User: The target is a DUF433 domain-containing protein from the Microgenomates group.

Target sequence: MHTYQIFSVEGNEIPFIPKKLFSEYPDIVSDLNIHSGWPCIKNTRIKATDIFMAQVLKGYGIEKMVLDFKSMSIKVTKKELEEACRFTIEWLHALNEKKTTKTSK

Starting nanobody: QVQLVESGGGLVQPGGSLRLSCAASGFDFDRSLMNWYRQVPGQGLEWVTSIAFFSFTAYADSVKGRFTVSRDNPKSTVSLQMNSLKPEDTGVYYCMARVYSGTITYHWGQGTQVTVSS

Here is the predicted structure of the unmutated complex.
Amino acid sequence: MHTYQIFSVEGNEIPFIPKKLFSEYPDIVSDLNIHSGWPCIKNTRIKATDIFMAQVLKGYGIEKMVLDFKSMSIKVTKKELEEACRFTIEWLHALNEKKTTKTSK
Amino acid sequence: QVQLVESGGGLVQPGGSLRLSCAASGFDFDRSLMNWYRQVPGQGLEWVTSIAFFSFTAYADSVKGRFTVSRDNPKSTVSLQMNSLKPEDTGVYYCMARVYSGTITYHWGQGTQVTVSS
């Protein structure tokens, strides 16, 4: 059984990401020069997983995130934040499907 | 009761370094936007840097590359590492918290003096 790491960078390994997710969410990009290629909102250093974790674990609402980023002059829209969460959820689903359809030693 | 206490100011020569600290209490530090402002003689109050959740940061153009803000959520502390200091960095440095608890409130420390001699 394989262990995933979705919310940390240990050894700079990123779990498998289906290429179709980047096609479905063109504002979420992977650039090796930004967070070692972890998916980020385009033209920012904002990891999609960080937005998802802030919402789920800290109870941060998307509207509060927009207010914080606006105060910091970081250009990001509510739509892009929502898509970061949706990208992350679909990524987790794809990882779980891969695990449930095939177990390796 | 919200409290913000700055420390670490002092006198340094141009090109020197200082590390400021802001100890916070009485509010949900982890969820608050933390800020540094400075009062520069003859220029009024100037935003320096902000640090948000998950350590997202932003800097004024005048300090980018020289100043680094950080936060330690378990210790409720925000820090400002100031390198390559210039005479124009002289001023009183204030820690400010933007706290959201149904409404937005702003809380300021009393400030710490930074003097870059020239």
């Amino acid at each position: 059984m394989h262990t995933y790491q979705i919310f940390s960078v240990e050894g700079n390994e990123i779990p498998f990401i289906p290429k179709k997710l980047f096609s479905e969410y063109p504002d979420i990009v992977s650039d090796l020069n930004i967070h070692s290629g972890w998916p980020c909102i385009k033209n920012t250093r904002i990891k999609a997983t960080d937005i998802f974790m802030a919402q789920v674990l800290k109870g941060y609402g998307i509207e509060k995130m927009v207010l914080d980023f606006k105060s910091m002059s970081i250009k990001v829209t509510k739509k892009e934040l929502e898509e970061a969460c949706r990208f992350t959820i679909e990524w987790l689903h794809a990882l779980n499907e891969k695990k449930t359809t095939k177990t390796s030693k | 009761q919200v409290q913000l206490v700055e420390s670490g100011g002092g006198l340094v020569q141009p090109g020197g370094s200082l590390r400021l600290s802001c100890a916070a209490s009485g509010f949900d530090f982890d969820r608050s936007l933390m800020n540094w402002y400075r009062q520069v003689p003859g220029q009024g109050l100037e935003w320096v840097t902000s640090i948000a959740f998950f350590s997202f940061t932003a800097y004024a153009d005048s300090v980018k590359g020289r100043f680094t803000v950080s936060r330690d959520n378990p210790k409720s502390t925000v820090s400002l590492q100031m390198n390559s200091l210039k005479p124009e960095d002289t001023g009183v440095y204030y820690c400010m918290a933007r706290v959201y608890s149904g409404t937005i409130t702003y809380h300021w420390g009393q400030g710490t003096q930074v003097t870059v001699s020239s």

Expert: Every structure and binding outcome discussed here is computationally predicted, not measured.

User: Numbering sequentially along each chain, what happens with S50A and R98N in the nanobody?

Expert: Ser50, in CDR2, rests against the target's Met72, while Arg98, in CDR3, forms a salt bridge with its Asp68 and a hydrogen bond with Ser71. The mutant scores far below the starting design, which remains the incumbent. No reliable pose emerges. Asparagine is too short and lacks the charge to copy arginine's salt bridge, a plausible cost, though either replacement could be responsible.

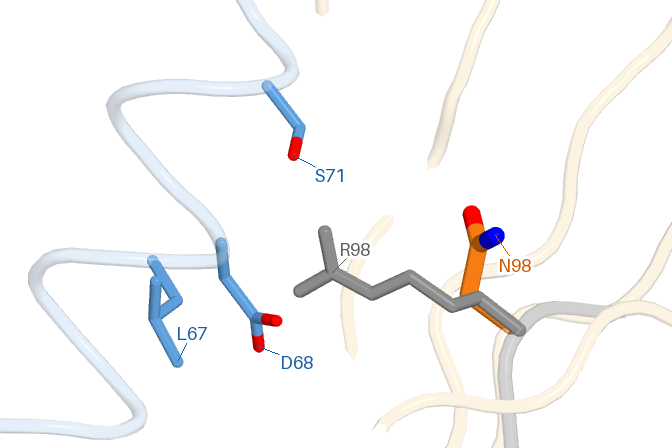
R98N is overlaid on the earlier pose near Leu67, Asp68 and Ser71, with the old side chain gray, the new one orange and target residues blue. Each close-up shows one of several predicted models, with close polar atoms joined by dashes; only those that persist from model to model count as bonds in the text.

User: What about F54D?

Expert: Phe54, in CDR2, lies against the target's Asp50, Met53 and Ala54. This replacement is predicted to destabilize the complex severely, and the binder's placement becomes uncertain. Aspartate probably gives up the ring's nonpolar packing while bringing a negative charge close to Asp50.

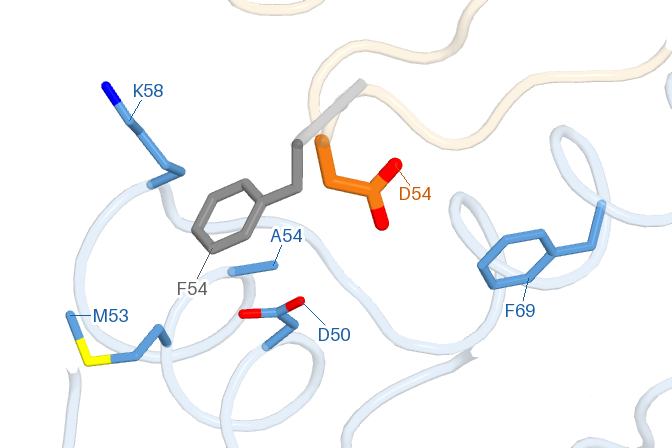
F54D is overlaid on the earlier pose beside the target's Asp50, Met53, Ala54 and Lys58.

User: How does A52T fare?

Expert: Ala52, also in CDR2, touches the target's Met72. The mutant scores about level with the incumbent and is not carried forward. Thr52 still meets Met72, but the pose shifts: the binder's Phe56 picks up Arg45, Met72 and Ile74, while Phe53 loses Met65 and Phe69, and Phe54 loses Met53. The gains and losses seem to cancel.

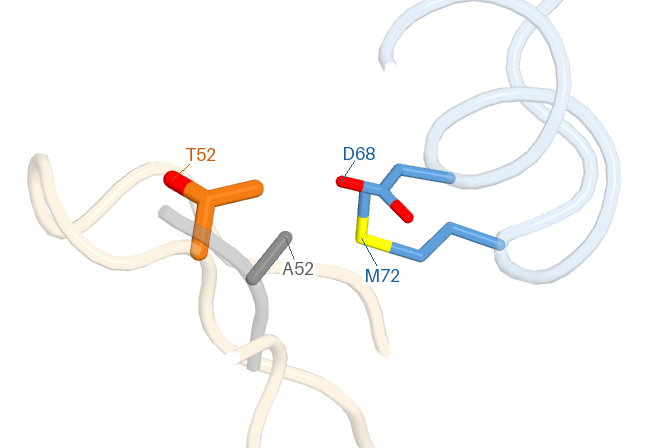
A52T is shown with the target's Asp68 and Met72.

User: And L33Q together with S50I?

Expert: Leu33 in CDR1 and Ser50 in CDR2 both contact the target's Met72. The pair is predicted to impair binding greatly, leaving no dependable pose. Glutamine puts a polar amide beside a greasy methionine, and isoleucine may crowd the space that serine occupies, but their effects cannot be separated.

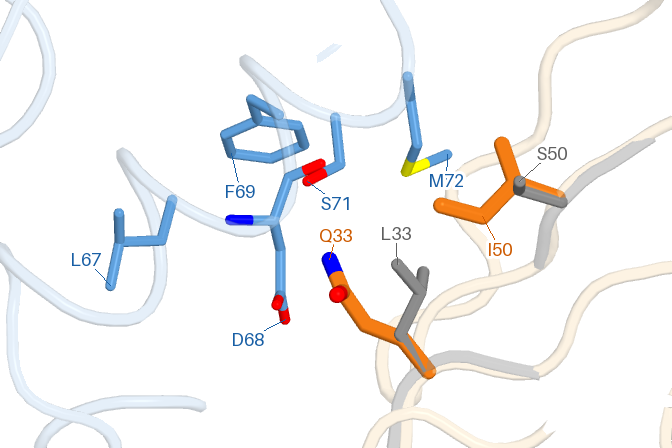
L33Q and S50I are overlaid on the earlier pose near the target's Asp68, Phe69, Ser71 and Met72.

User: What does A52G do?

Expert: It removes the methyl group with which Ala52 touches the target's Met72. The mutant scores below the incumbent, and its docking is unresolved. Since threonine is tolerated, this position may need some side chain to fill the space or to limit the loop's flexibility.

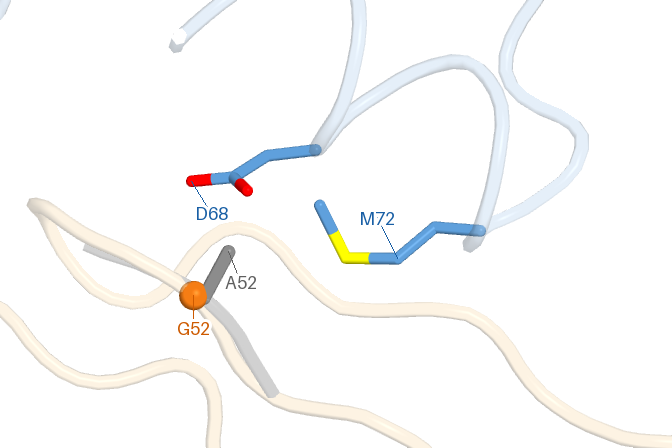
A52G appears beside the target's Asp68 and Met72.

User: What happens with F54Y?

Expert: This adds a hydroxyl to the ring lying on the target's Asp50, Met53 and Ala54. The replacement is predicted to destabilize the complex, and no trustworthy pose is available to show why. Taken with the aspartate result, it suggests that this patch prefers a wholly nonpolar side chain.

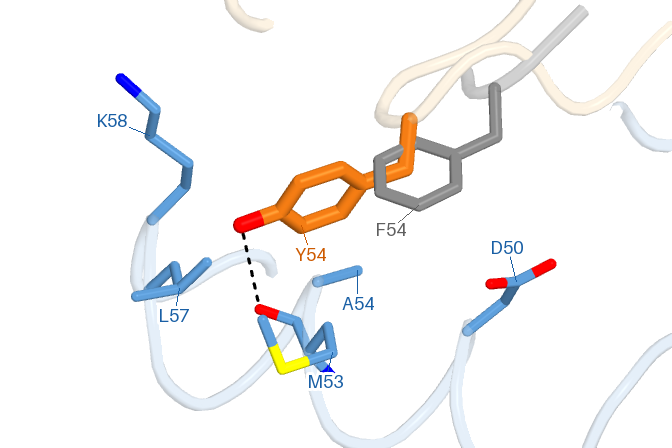
F54Y is drawn with the target's Asp50, Met53, Ala54, Leu57 and Lys58.

User: Suppose F54Y is combined with Y100F?

Expert: Alongside the change at Phe54, over Asp50, Met53 and Ala54, this strips the hydroxyl from CDR3's Tyr100, which leans on the target's Lys64. The mutant falls far below the incumbent in score, again without a settled pose. The drop is larger than with F54Y alone, hinting that Tyr100's hydroxyl is useful, though Y100F is not tested by itself.

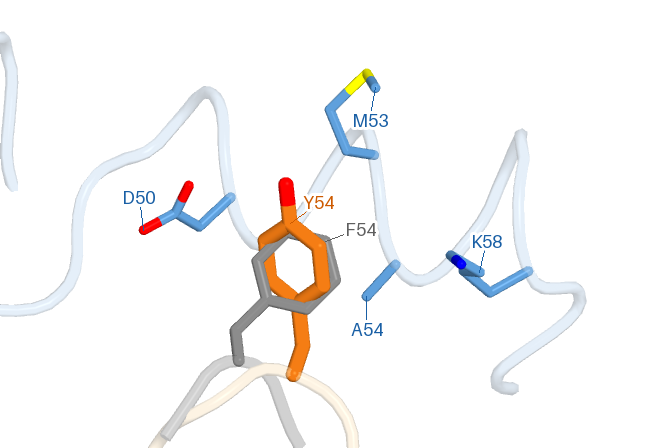
F54Y is seen against the target's Asp50, Met53, Ala54 and Lys58.

User: How about F56P with R98H?

Expert: Phe56, in CDR2, covers the target's Ile46 and Phe69, and Arg98 bonds to Asp68 and Ser71. Binding is predicted to be badly impaired, and the binder finds no clear orientation. Proline removes an aromatic face and constrains the backbone, while histidine is shorter than arginine and mostly uncharged. Either could account for the loss.

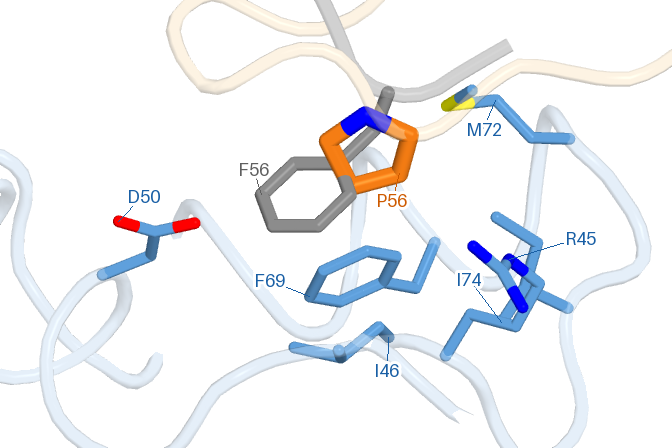
F56P is shown among the target's Arg45, Ile46, Asp50, Phe69, Met72 and Ile74.

User: What about A52P?

Expert: Here proline takes the place of the alanine touching the target's Met72. The complex is predicted to be strongly destabilized, with no credible pose. Threonine's tolerance argues against size alone as the cause. More likely, proline's ring and missing backbone NH distort the loop that carries Phe53 and Phe54.

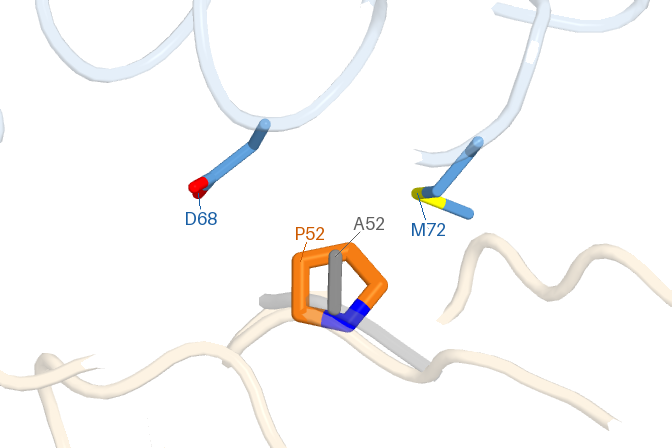
A52P sits near the target's Asp68 and Met72.

User: What comes of R31D?

Expert: Arg31, in CDR1, hydrogen-bonds to the backbone of the target's Lys58, lies against Tyr60, and bonds to Lys64 through its own backbone. The replacement is predicted to improve binding, and this mutant becomes the incumbent. Asp31 gives up the Lys58 backbone bond, keeps the other contacts and adds a hydrogen bond to Tyr60. The binder's Phe53 also reaches Asp68. A negative side chain probably suits a site flanked by lysines better than a positive one does.

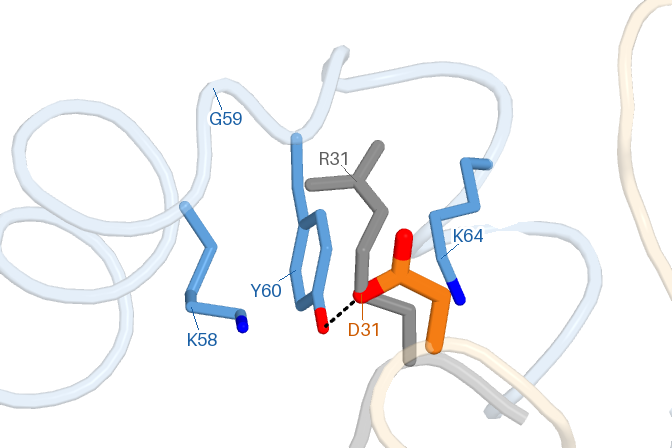
R31D is shown with the target's Lys58, Gly59, Tyr60 and Lys64.

User: With Asp31 in place, what do F56Y and I104T do?

Expert: In the incumbent, Phe56 contacts the target's Ile46, Asp50 and Phe69, while Ile104, in CDR3, only grazes Leu67. The mutant scores above the incumbent, so both replacements are kept. Tyr56 preserves the ring's packing and adds hydrogen bonds to Asp50 and the backbone of Lys47, whereas Thr104 stays marginal. Nearby, the binder's Phe53 trades Asp68 for Ile51, and Phe54 loses a contact with Lys58. The new hydroxyl at 56 is the likelier source of the gain, although no mutant isolates it.

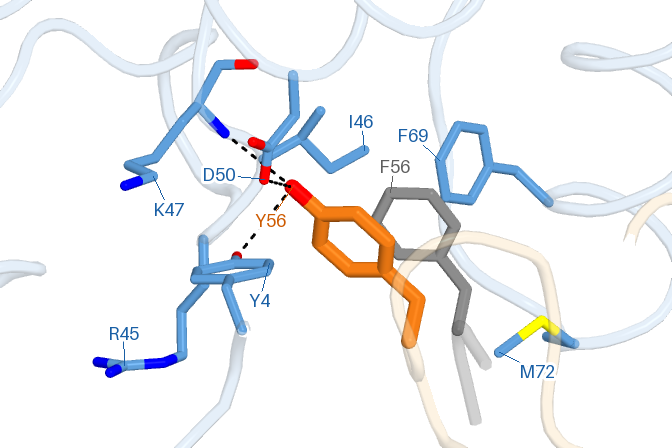
F56Y is drawn with the target's Ile46, Lys47, Asp50 and Phe69.

User: And Y56D with Y100W?

Expert: Tyr56 has the packing and the hydrogen bonds to Lys47 and Asp50 just described, and Tyr100 rests on the target's Lys64. Together the replacements are predicted to impair binding severely, and the pose becomes unreliable. Aspartate removes the ring and may repel Asp50, while tryptophan may fit poorly beside Lys64. Their shares of the loss are unknown.

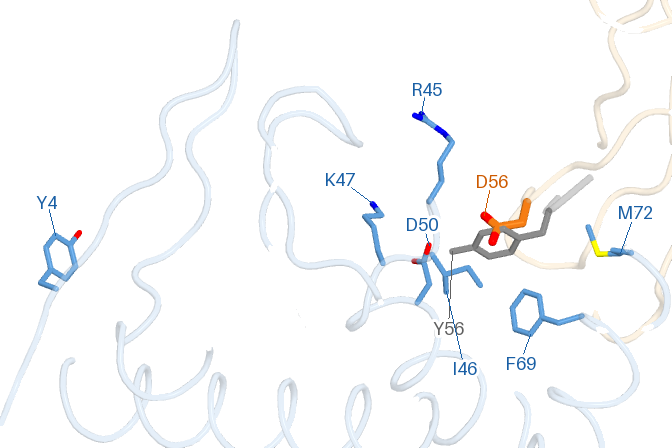
Y56D appears among the target's Arg45, Ile46, Lys47, Asp50 and Phe69.

User: How does F53H do?

Expert: Phe53, in CDR2, nestles among the target's Ile51, Ala54, Tyr60, Met65 and Phe69. The mutant scores far below the incumbent and yields no convincing pose. Histidine is aromatic too, but its smaller, polar ring is probably a poor match for this largely hydrophobic pocket.

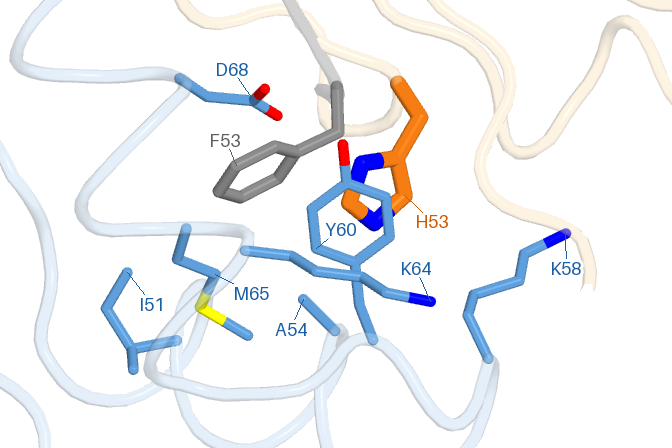
F53H is shown near the target's Ile51, Ala54, Tyr60 and Met65.

User: What about D31K plus A52V?

Expert: Asp31 packs against and hydrogen-bonds to the target's Tyr60, with a backbone bond to Lys64, and Ala52 touches Met72. This combination is predicted to destabilize the complex greatly. Lys31 keeps the Lys64 bond but leaves Tyr60 for Lys58, lying against it and bonding to its backbone. Val52 contacts Tyr60 as well as Met72, and the binder's Phe54 comes away from Asp50, Met53 and Ala54. Restored positive charge among the lysines, or valine nudging CDR2, could each contribute.

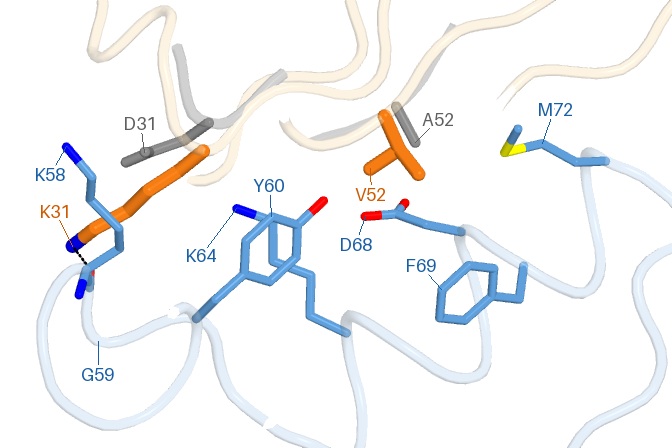
D31K and A52V are drawn with the target's Lys58, Tyr60, Lys64 and Met72.

User: What happens with S32A and A58G?

Expert: Ser32, in CDR1, has no persistent contact with the target, while Ala58, in CDR2, touches Met72. The pair is predicted to stabilize the complex, making this mutant the incumbent. Ala32 still makes no steady contact, and Gly58 only brushes Met72. That methionine now meets the binder's Tyr56 and framework residue Trp47, and parts from Leu33. Removing the methyl at 58 may let it settle against those rings, but an indirect effect of Ala32 is also possible.

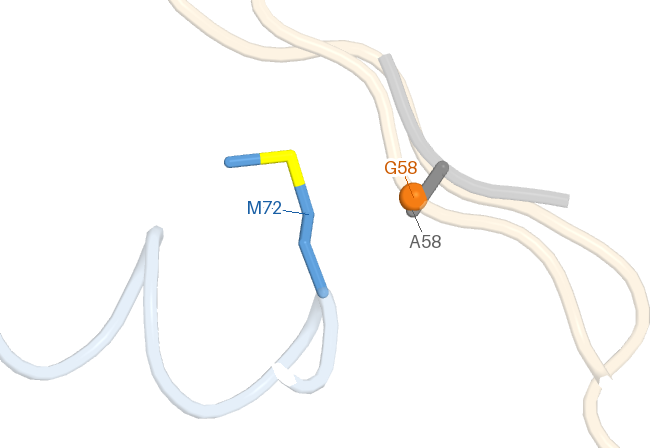
A58G is shown beside the target's Met72.

User: How does F53H fare on this incumbent?

Expert: Phe53 still occupies the pocket formed by the target's Ile51, Ala54, Tyr60, Met65 and Phe69. Once more the score lands far below the incumbent's. This time there is a pose to inspect: His53 abandons the pocket and contacts Lys58. The binder's Phe54 moves onto Tyr60 and Phe69 and loses Asp50, while Asp31 loses its hydrogen bonds to Tyr60 and Lys64. Phe53 apparently holds the neighboring contacts in register.

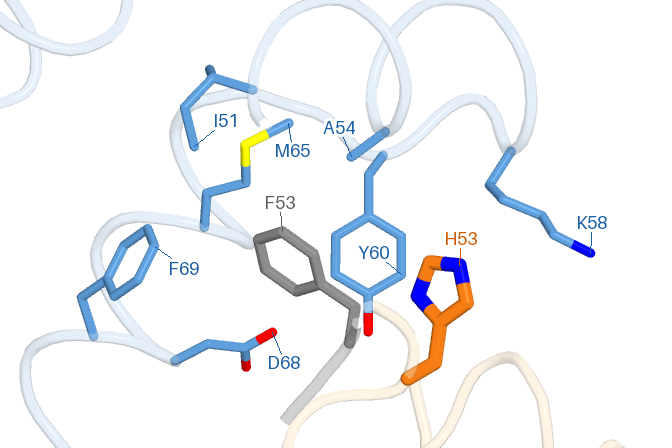
F53H is seen with the target's Ile51, Ala54, Lys58, Tyr60, Met65 and Phe69.

User: Which design is best overall?

Expert: The best carries R31D, S32A, F56Y, A58G and I104T. It scores far above the start, and its interface is predicted with confidence.

Final sequence: QVQLVESGGGLVQPGGSLRLSCAASGFDFDDALMNWYRQVPGQGLEWVTSIAFFSYTGYADSVKGRFTVSRDNPKSTVSLQMNSLKPEDTGVYYCMARVYSGTTTYHWGQGTQVTVSS

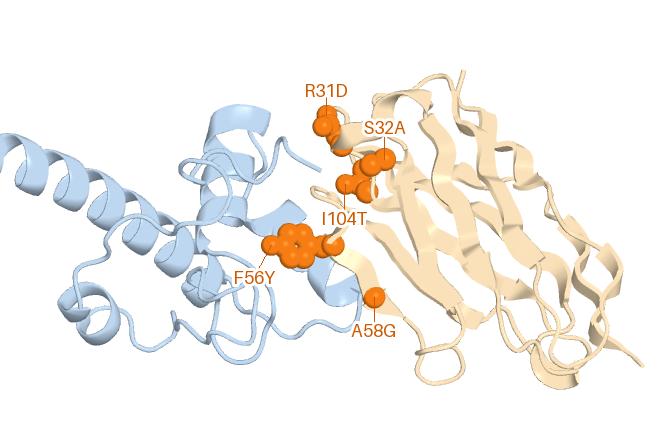
The final complex has the target in pale blue and the binder in pale orange, with side chains that differ from the start as orange spheres.

User: What does this target want from a binder?

Expert: The predictions favor an aromatic CDR2 on the target's mostly helical, hydrophobic face. Phe53 fills the pocket around Ile51, Met65 and Phe69, and Phe54 covers Asp50, Met53 and Ala54. Tyrosine suits position 56, where it can both pack and hydrogen-bond to Asp50 and the Lys47 backbone. The target's Met72 is cradled by Trp47, Tyr56 and the small Ser50 and Ala52, with glycine nearby at 58.

At the edges, they favor complementary charges. In the final model, Asp31 forms a salt bridge with the target's Lys58 and hydrogen-bonds to Tyr60. Arg98 pairs with Asp68 and bonds to Ser71 and the Leu67 backbone. Tyr100 lies on Lys64 and hydrogen-bonds to Asp68, which Leu33 also touches. Support for keeping positions 33, 50, 98 and 100 is less direct, since they change only in pairs.

The predictions argue against histidine at 53, aspartate or tyrosine at 54, glycine or proline at 52, and positive charge at 31. Losing the ring at 56 or the arginine at 98 also looks risky, on the evidence of double mutants.